The starting design is a nanobody set against a bacterial SnoaL-like domain-containing protein, with CDR2 lying along a largely hydrophobic stretch of strands and CDR1 and CDR3 reaching a polar loop.

Target sequence: MTENKQTIQNYIDGFIASDHHKILSCLTDDVTWDIPGMFSISGKEAFDKEIENDNFEGSPTIQIIRMVEENDIVIAEGAVQGKMKNGGLLDALFCDVFHMRGGKIKHLTSYLMNK

Starting nanobody: EVQLVESGGGLVQAGESLRLSCAASGSISSAFDVGWYRQPPGKQREGVAAIILQVLIVYAESVKGRFAISKANAKNTVYLQMNSLRPEDTAVYYCKVQIRGRSYWGQGTQVTVSS

Modelled complex:
Amino acid sequence: MTENKQTIQNYIDGFIASDHHKILSCLTDDVTWDIPGMFSISGKEAFDKEIENDNFEGSPTIQIIRMVEENDIVIAEGAVQGKMKNGGLLDALFCDVFHMRGGKIKHLTSYLMNK
Amino acid sequence: EVQLVESGGGLVQAGESLRLSCAASGSISSAFDVGWYRQPPGKQREGVAAIILQVLIVYAESVKGRFAISKANAKNTVYLQMNSLRPEDTAVYYCKVQIRGRSYWGQGTQVTVSS
């Protein structure tokens, strides 16, 4: 596994464990996260505030289906599940496009859909 | 710093429809999560529907297929279309938004469904 792919695996593992330090260590200081047409955020402080979500009970379960890498780009395809407080189940697919710099995530573009 | 105002509640007969609106003040142009909760008489507040990361939709099982959540970002407004209403849907309905990890709640609007 390449250094960049290992960083992405560590990042995903951080969300599963709800480990803020582990997640943030995978990011550059000037990281951006975009969901096209919806929102974007910049910086580790803003990112940290979105790691947990009070609509959910516990941390998510996440499966990486595949990762492909070309140059500084890693694309991770996967699935995520979350149990909502007093609600239903989130069951979604994602395709995350990571632009890497120095073994860390510089830009994240997320494509998400309900399964 | 963000204020939410629900509207559209009222008294209806079973089988009828209502549309709730939640107008937000302040900046919610990038609110990540929005949702509807309800509190039935004598019961605890429960989740009804949510839009997560602006793109993923989750419903409580009791309303799935009858209720539809939507939002109009340009109007800073969240909607809940409630079809095929039942007496057990009687509750105070609350709008909730989450912005940068912080949740904001409206004051609620009463929905009463008579048999």

Every structure and binding change here is a computer prediction, not an observation. Residues are numbered sequentially along each chain, not by an antibody scheme.

In CDR2, Leu53 to Val58 cover a surface running from the target's Ile35 and Phe39 to its Leu90 and Leu112. The binder's Asp33, Tyr37, Lys96 and Ser103 make polar contacts with the target loop Asn53 to Asn55.

The first mutant combines D33Y and Y59R. Asp33 in CDR1 hydrogen-bonds to target Asn53, while Tyr59 in CDR2 only grazes target Gly88. Keep, cut, or indifferent? Keep: predicted binding improves, and both changes carry forward. Tyr33 rests against target Asn55 and Met84, and the binder's Gln98 gains a hydrogen bond to that asparagine. Arg59 stays peripheral, so the ring's packing is the likelier cause, though neither change is isolated.

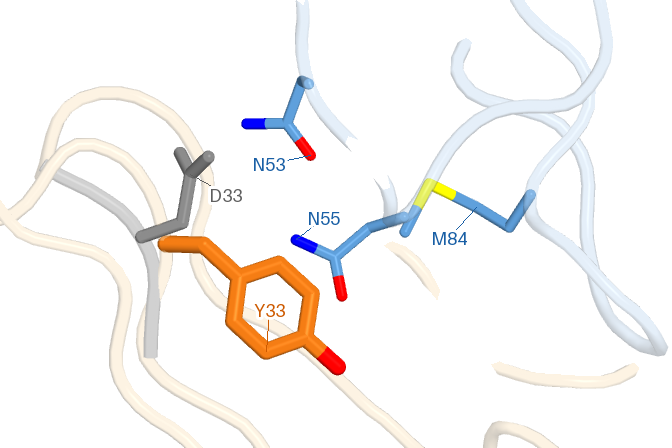
D33Y beside target Asn53, Asn55 and Met84, with the old side chain gray, the new one orange and target residues blue. In every panel, a dashed line is a polar contact in that particular model; only those that persist from model to model count as bonds in the text.

Next come L53I and Q98M. Leu53 nestles against target Trp33, Ile35, Phe39 and Leu112, and Gln98 in CDR3 hydrogen-bonds to target Asn53 and Asn55. Does this mutant at least match the best design so far? No, it is predicted to fall short. Ile53 misses both aromatic rings and Met98 loses the hydrogen bonds; either loss could be responsible.

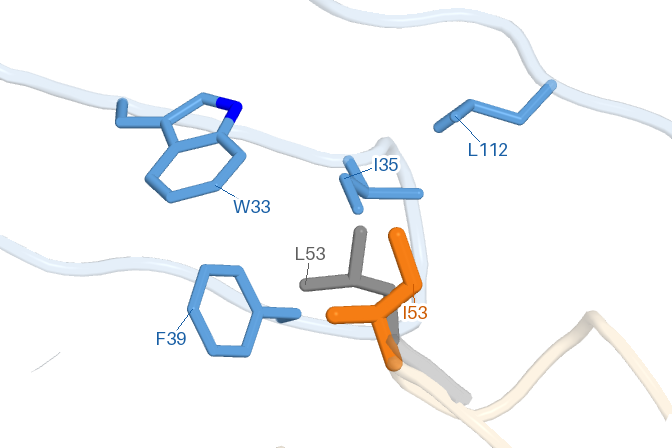
L53I among target Trp33, Ile35, Phe39 and Leu112.

Y33V removes the ring lying on target Asn55 and Met84, while R59Y restores tyrosine near target Gly88. Does the pair weaken or strengthen binding? It weakens predicted binding greatly. Val33 still meets Asn55 but not Met84, and probably offers neither tyrosine's reach nor aspartate's polar grip.

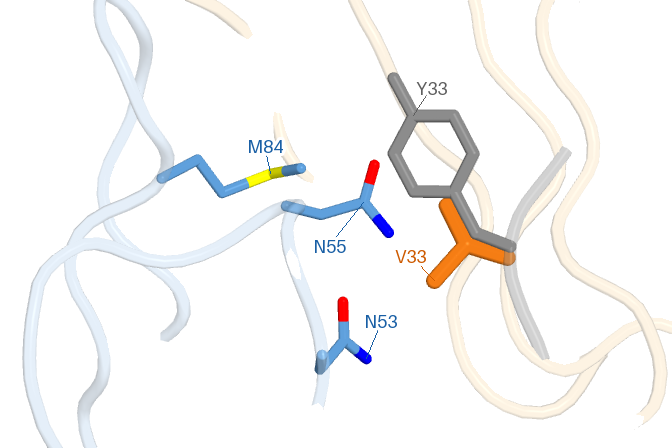
Y33V with target Asn53, Asn55 and Met84.

Phe32 in CDR1 leans on target Glu50 and Asn53, and Gly101 in CDR3 skims the target helix at Lys49 and Glu50. Is F32T with G101L likely to strengthen binding? No, predicted binding is far worse. The mutant cannot be placed reliably on the target, so contacts offer no explanation.

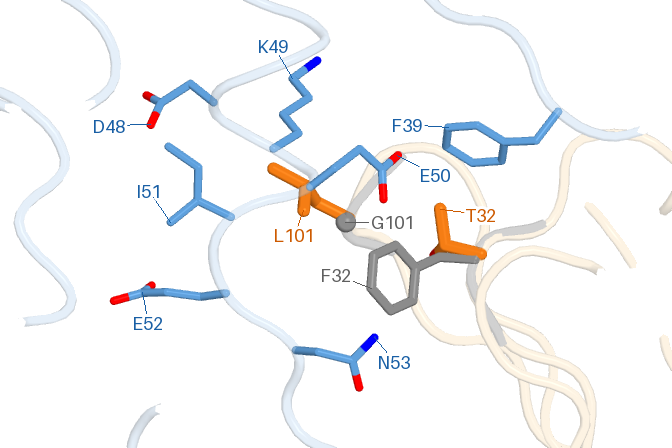
F32T and G101L laid onto the earlier design's pose, near target Phe39 and Asp48 to Asn53.

F32S alone takes that same ring away from target Glu50 and Asn53. What is your call: keep, cut, or indifferent? Keep: computed binding improves, making this the best design so far. Ser32 hydrogen-bonds to Glu50, suggesting that a small hydroxyl suits this acidic edge better than a bulky ring.

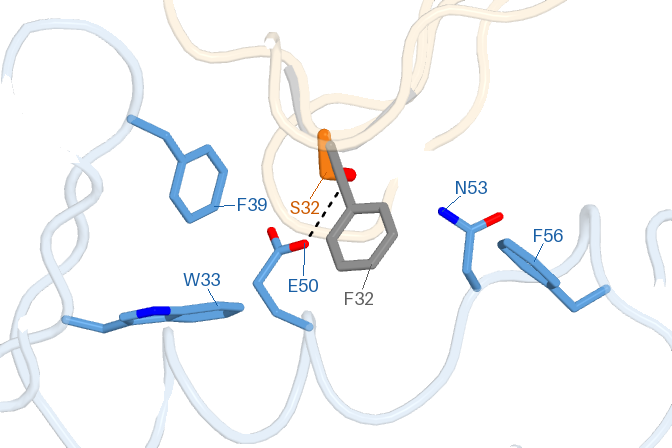
F32S with target Trp33, Phe39, Glu50, Asn53 and Phe56.

Y33E replaces the tyrosine against target Asn55 and Met84, and L56F the leucine set among target Leu90, Ala92 and Leu112 to Asn114. Is the result at least as good as the best design so far? No, it is predicted to be far worse, with no trustworthy binding position. Crowding by the new ring or lost packing at binder position 33 are only guesses.

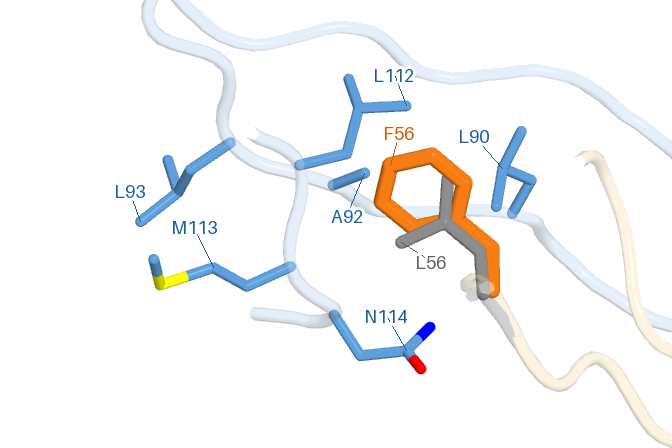
L56F laid onto the earlier design's pose, near target Leu90, Ala92, Leu112 and Asn114.

Ser32 hydrogen-bonds to target Glu50, and Tyr33 covers target Asn55 and Met84. Does reverting both, with S32F and Y33D, weaken or strengthen binding? The model says it weakens. Phe32 meets target Phe39, Ile41 and Glu50, and Asp33 bonds to target Asn53, but the binder's Lys96 and Gln98 lose contacts with target Asn55. Giving up the helpful serine plausibly contributes.

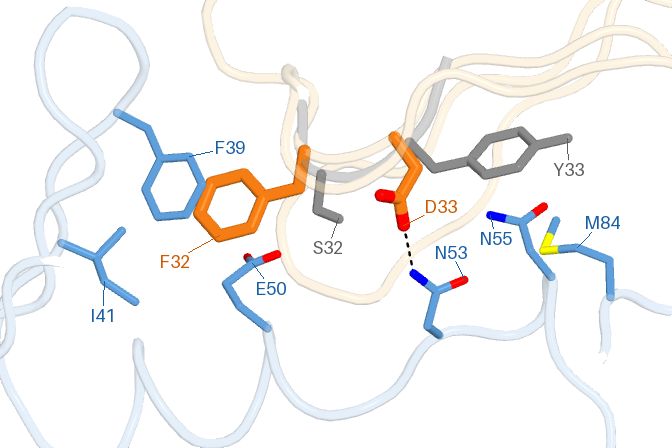
S32F and Y33D with target Phe39, Ile41, Glu50, Asn53, Asn55 and Met84.

Gln98 touches target Asn53 and hydrogen-bonds to target Asn55. Is Q98R likely to strengthen binding? No, it is predicted to be about neutral and is not adopted. Arg98 forms a salt bridge with target Glu50 and bonds to the target backbone at Lys49 and Glu52. Losing the Asn55 bond, along with binder Leu53's contact with target Leu112, may cancel these gains.

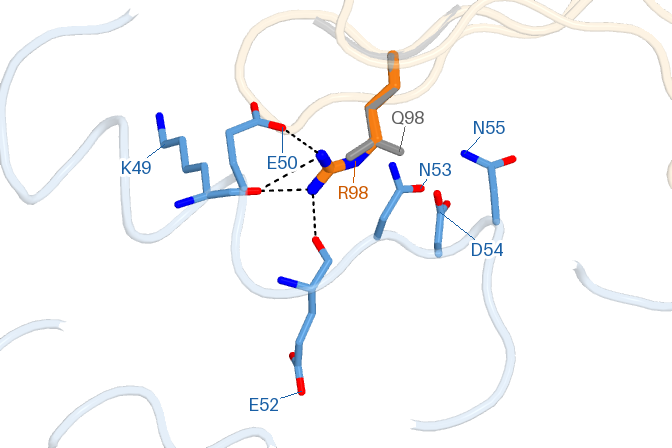
Q98R with target Lys49, Glu50 and Glu52 to Asn55.

S32I removes the hydroxyl bonded to target Glu50, and Y33R the ring against target Asn55 and Met84. Keep, cut, or indifferent? Cut: computed binding worsens sharply. No dependable arrangement of the complex emerges, leaving the cause open.

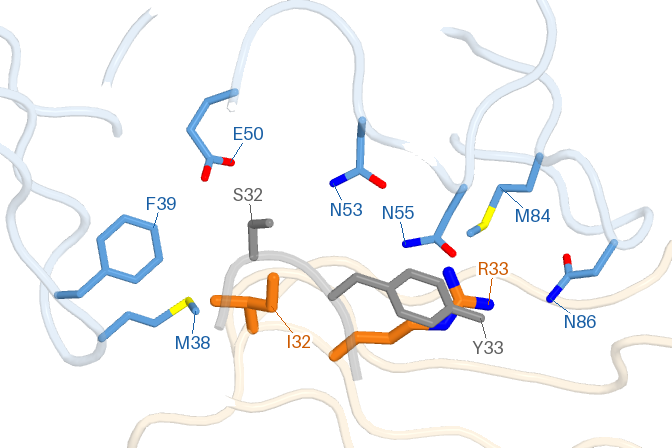
S32I and Y33R near target Phe39, Glu50, Asn53, Asn55 and Met84.

Now Y33D and Q98R come together, replacing the tyrosine on target Asn55 and Met84 and the glutamine on target Asn53 and Asn55. Does this mutant clear the bar set by the best design so far? Yes, it is predicted to surpass it, and both changes carry forward. Asp33 bonds to Asn53, while Arg98 again engages target Lys49, Glu50 and Glu52. Ser32 loses its bond to Glu50, but in the framework Tyr37 reaches target Met84 and Gly47 makes a backbone hydrogen bond with target Lys85. Since Q98R alone is neutral, aspartate appears to beat tyrosine once arginine is present.

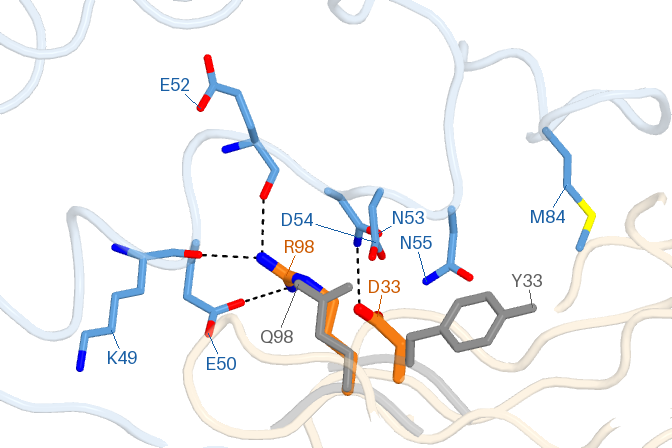
Y33D and Q98R with target Lys49, Glu50, Glu52 to Asn55 and Met84.

Leu56 sits among target Leu90, Ala92 and Leu112 to Asn114, and Val58 against target Met84 and Gly88 to Leu90. Do L56M and V58L weaken or strengthen binding? They weaken modelled binding severely. Met56 loses Ala92 and Met113, while Leu58 trades Gly88 for target Phe56. Both remain hydrophobic, so shape probably matters on these strands.

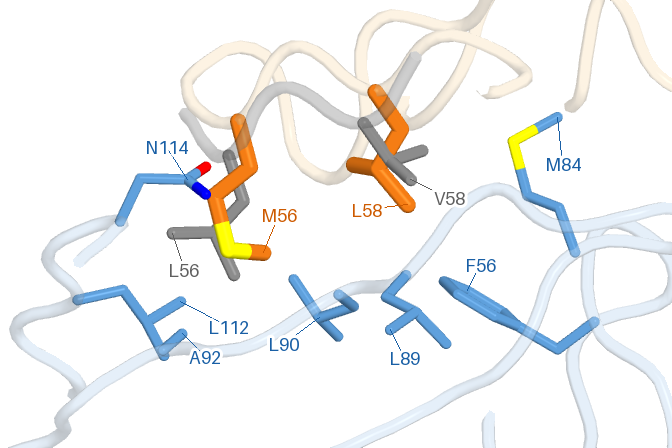
L56M and V58L with target Phe56, Met84, Leu90, Ala92 and Leu112.

Ile57 bonds through its backbone to target Asn114, and Arg98 engages target Lys49, Glu50, Glu52 and Asn53. Are I57T and R98K likely to strengthen binding? No, they are expected to weaken it. Thr57 preserves the backbone bond, whereas Lys98 loses Lys49 and Asn53, making it the likelier cause.

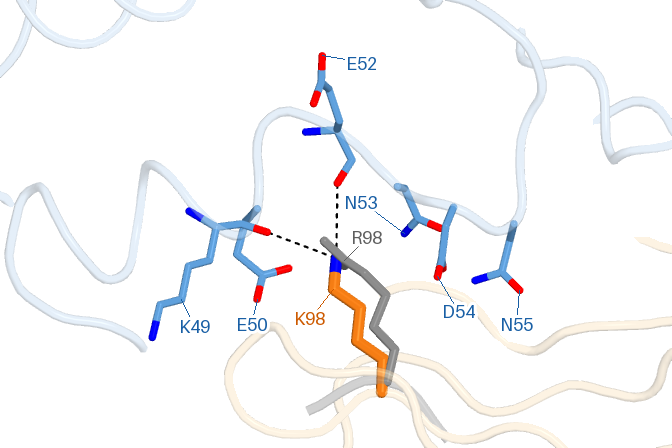
R98K with target Lys49, Glu50 and Glu52 to Asn55.

R98K by itself alters only that arginine, with its hold on the target helix and adjoining loop. Keep, cut, or indifferent? Cut: predicted binding worsens. Lysine retains the salt bridge to target Glu50 and the bond to target Glu52, but again misses Lys49 and Asn53. Charge seems insufficient without arginine's broad, flat array of hydrogen-bond donors.

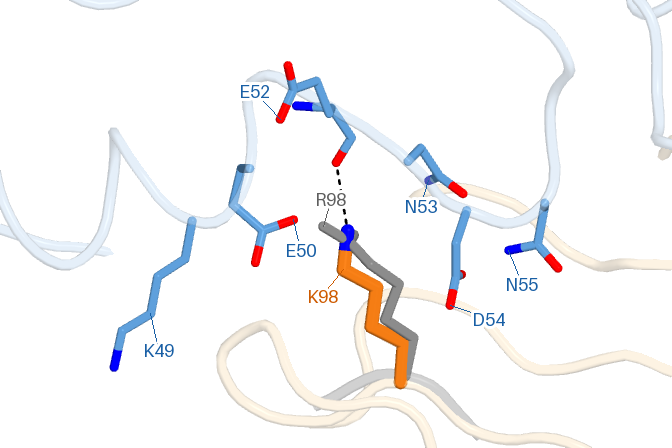
R98K alone beside target Lys49, Glu50 and Glu52 to Asn55.

Ser32 now rests on target Phe39, and Gln54 lies against target Met38, bonding to its backbone. Can S32V with Q54I equal the best design so far? No, the prediction falls far short. Ile54 touches Met38 and Phe39 but cannot supply that hydrogen bond, Val32 hardly reaches the target, and binder Leu53 leaves Phe39. These losses apparently outweigh new contacts elsewhere.

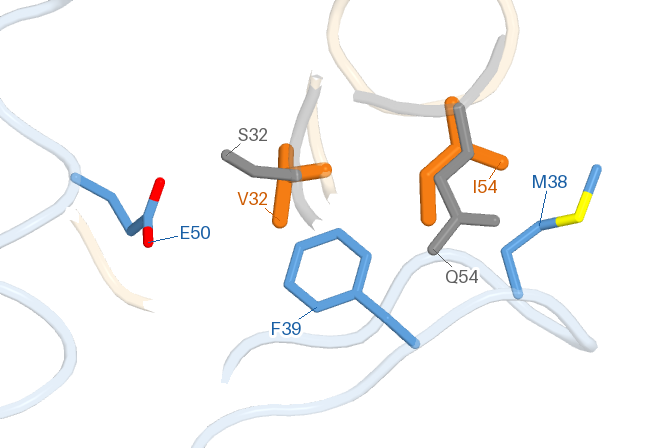
S32V and Q54I with target Met38, Phe39 and Glu50.

V58I enlarges the valine on target Met84 and Gly88 to Leu90, while R100E reverses a CDR3 charge at the fringe of target Lys49 and Glu50. Does binding weaken or strengthen? Neither: it is predicted to hold steady, and the changes are not kept. Ile58 retains valine's contacts and adds target Phe56, while Glu100 is probably too peripheral to matter.

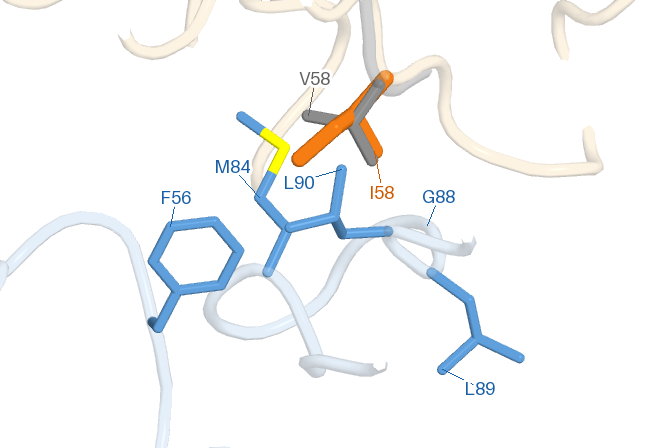
V58I with target Phe56, Met84 and Gly88 to Leu90.

Ile52 in CDR2 contacts target Asn55 and Phe56, and Val58 covers target Met84 and Gly88 to Leu90. Are I52E and V58F likely to strengthen binding? No, computed binding is much weaker. The new glutamate bonds to target Asn53 and Asn55, but its charge lies against the target's hydrophobic Phe56 and Leu90, probably at a cost. Phe58 loses target Leu89 and Leu90, suggesting it is too large.

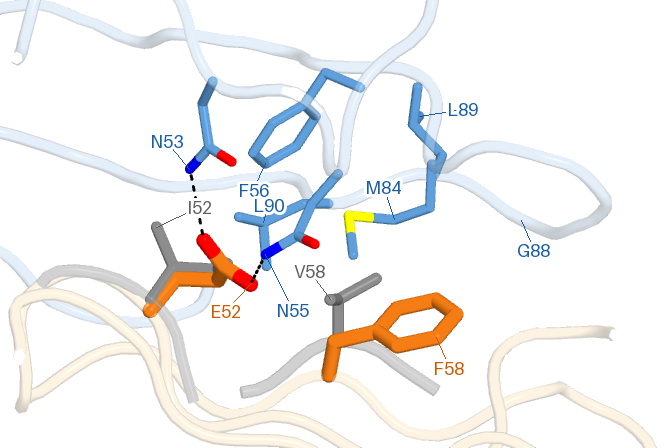
I52E and V58F with target Asn53, Asn55, Phe56, Met84 and Gly88 to Leu90.

D33V removes the carboxylate bonded to target Asn53. Would you keep it, cut it, or be indifferent? Cut it: modelled binding worsens. Val33 touches target Asn55 instead, and the framework loses contacts with target Met84, Lys85 and Asn86. New polar contacts from the binder's Ser32 and Arg98 seem not to compensate.

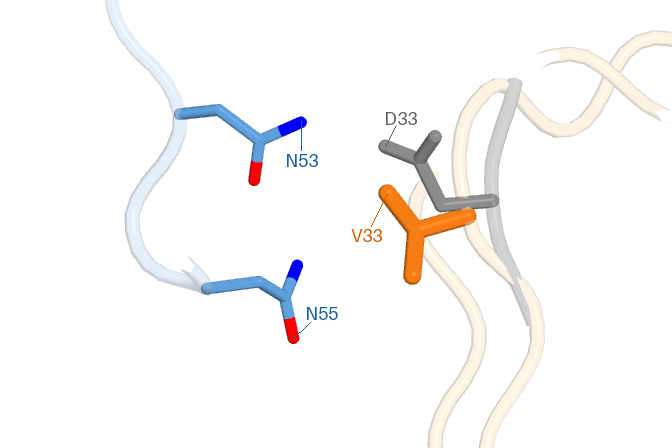
D33V with target Asn53 and Asn55.

Ser32 touches target Phe39, and Ser103 in CDR3 hydrogen-bonds to target Asp54. Does S32F with S103D measure up to the best design so far? No, it is predicted to fall far below it. Phe32 returns to target Phe39, Ile41 and Glu50, Asp103 puts negative charge beside Asp54, and framework contacts are lost. Repulsion and bulk may both contribute.

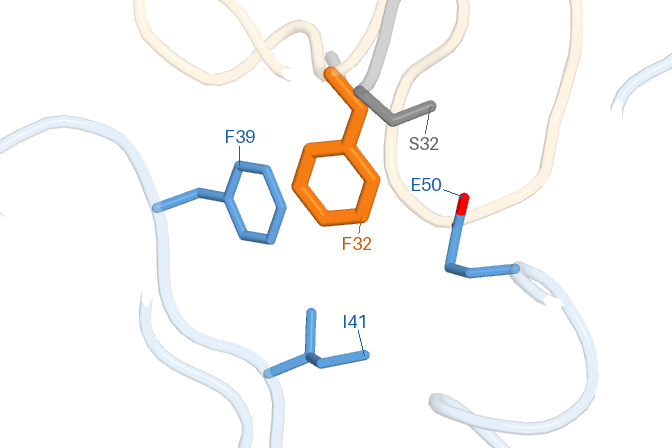
S32F with target Phe39, Ile41 and Glu50.

The best design overall is the one reached through Y33D and Q98R. It differs from the start by F32S, Y59R and Q98R, and is predicted to bind far better, with a confidently modelled interface.

Final nanobody: EVQLVESGGGLVQAGESLRLSCAASGSISSASDVGWYRQPPGKQREGVAAIILQVLIVRAESVKGRFAISKANAKNTVYLQMNSLRPEDTAVYYCKVRIRGRSYWGQGTQVTVSS

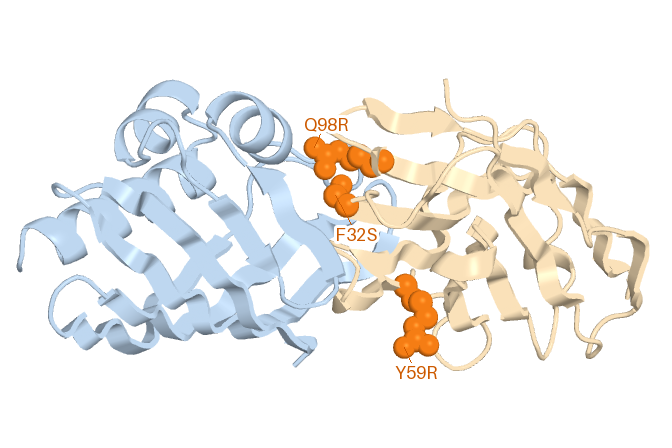
The final complex, with the target pale blue, the binder pale orange and side chains that differ from the start as orange spheres.

Against this target, the predictions favor a closely fitted hydrophobic CDR2, with Ile52, Leu53, Val55, Leu56 and valine or isoleucine at 58, secured by hydrogen bonds from Gln54 and the Ile57 backbone. Facing the target's acidic helix edge and polar loop, they favor a small serine at 32, aspartate at 33 together with arginine at 98, and the hydrogen-bond donors Tyr37, Lys96 and Ser103. Framework residues 45 to 47 add a hold on target Lys85 and Asn86.

In the binder, the predictions disfavor phenylalanine at 32, valine at 33 and lysine at 98. Less certainly, because the evidence comes from paired changes, they also argue against branched side chains at 32, reshaping 53 or 56, losing the donor at 54, a ring at 58, and negative charge at 52 or 103.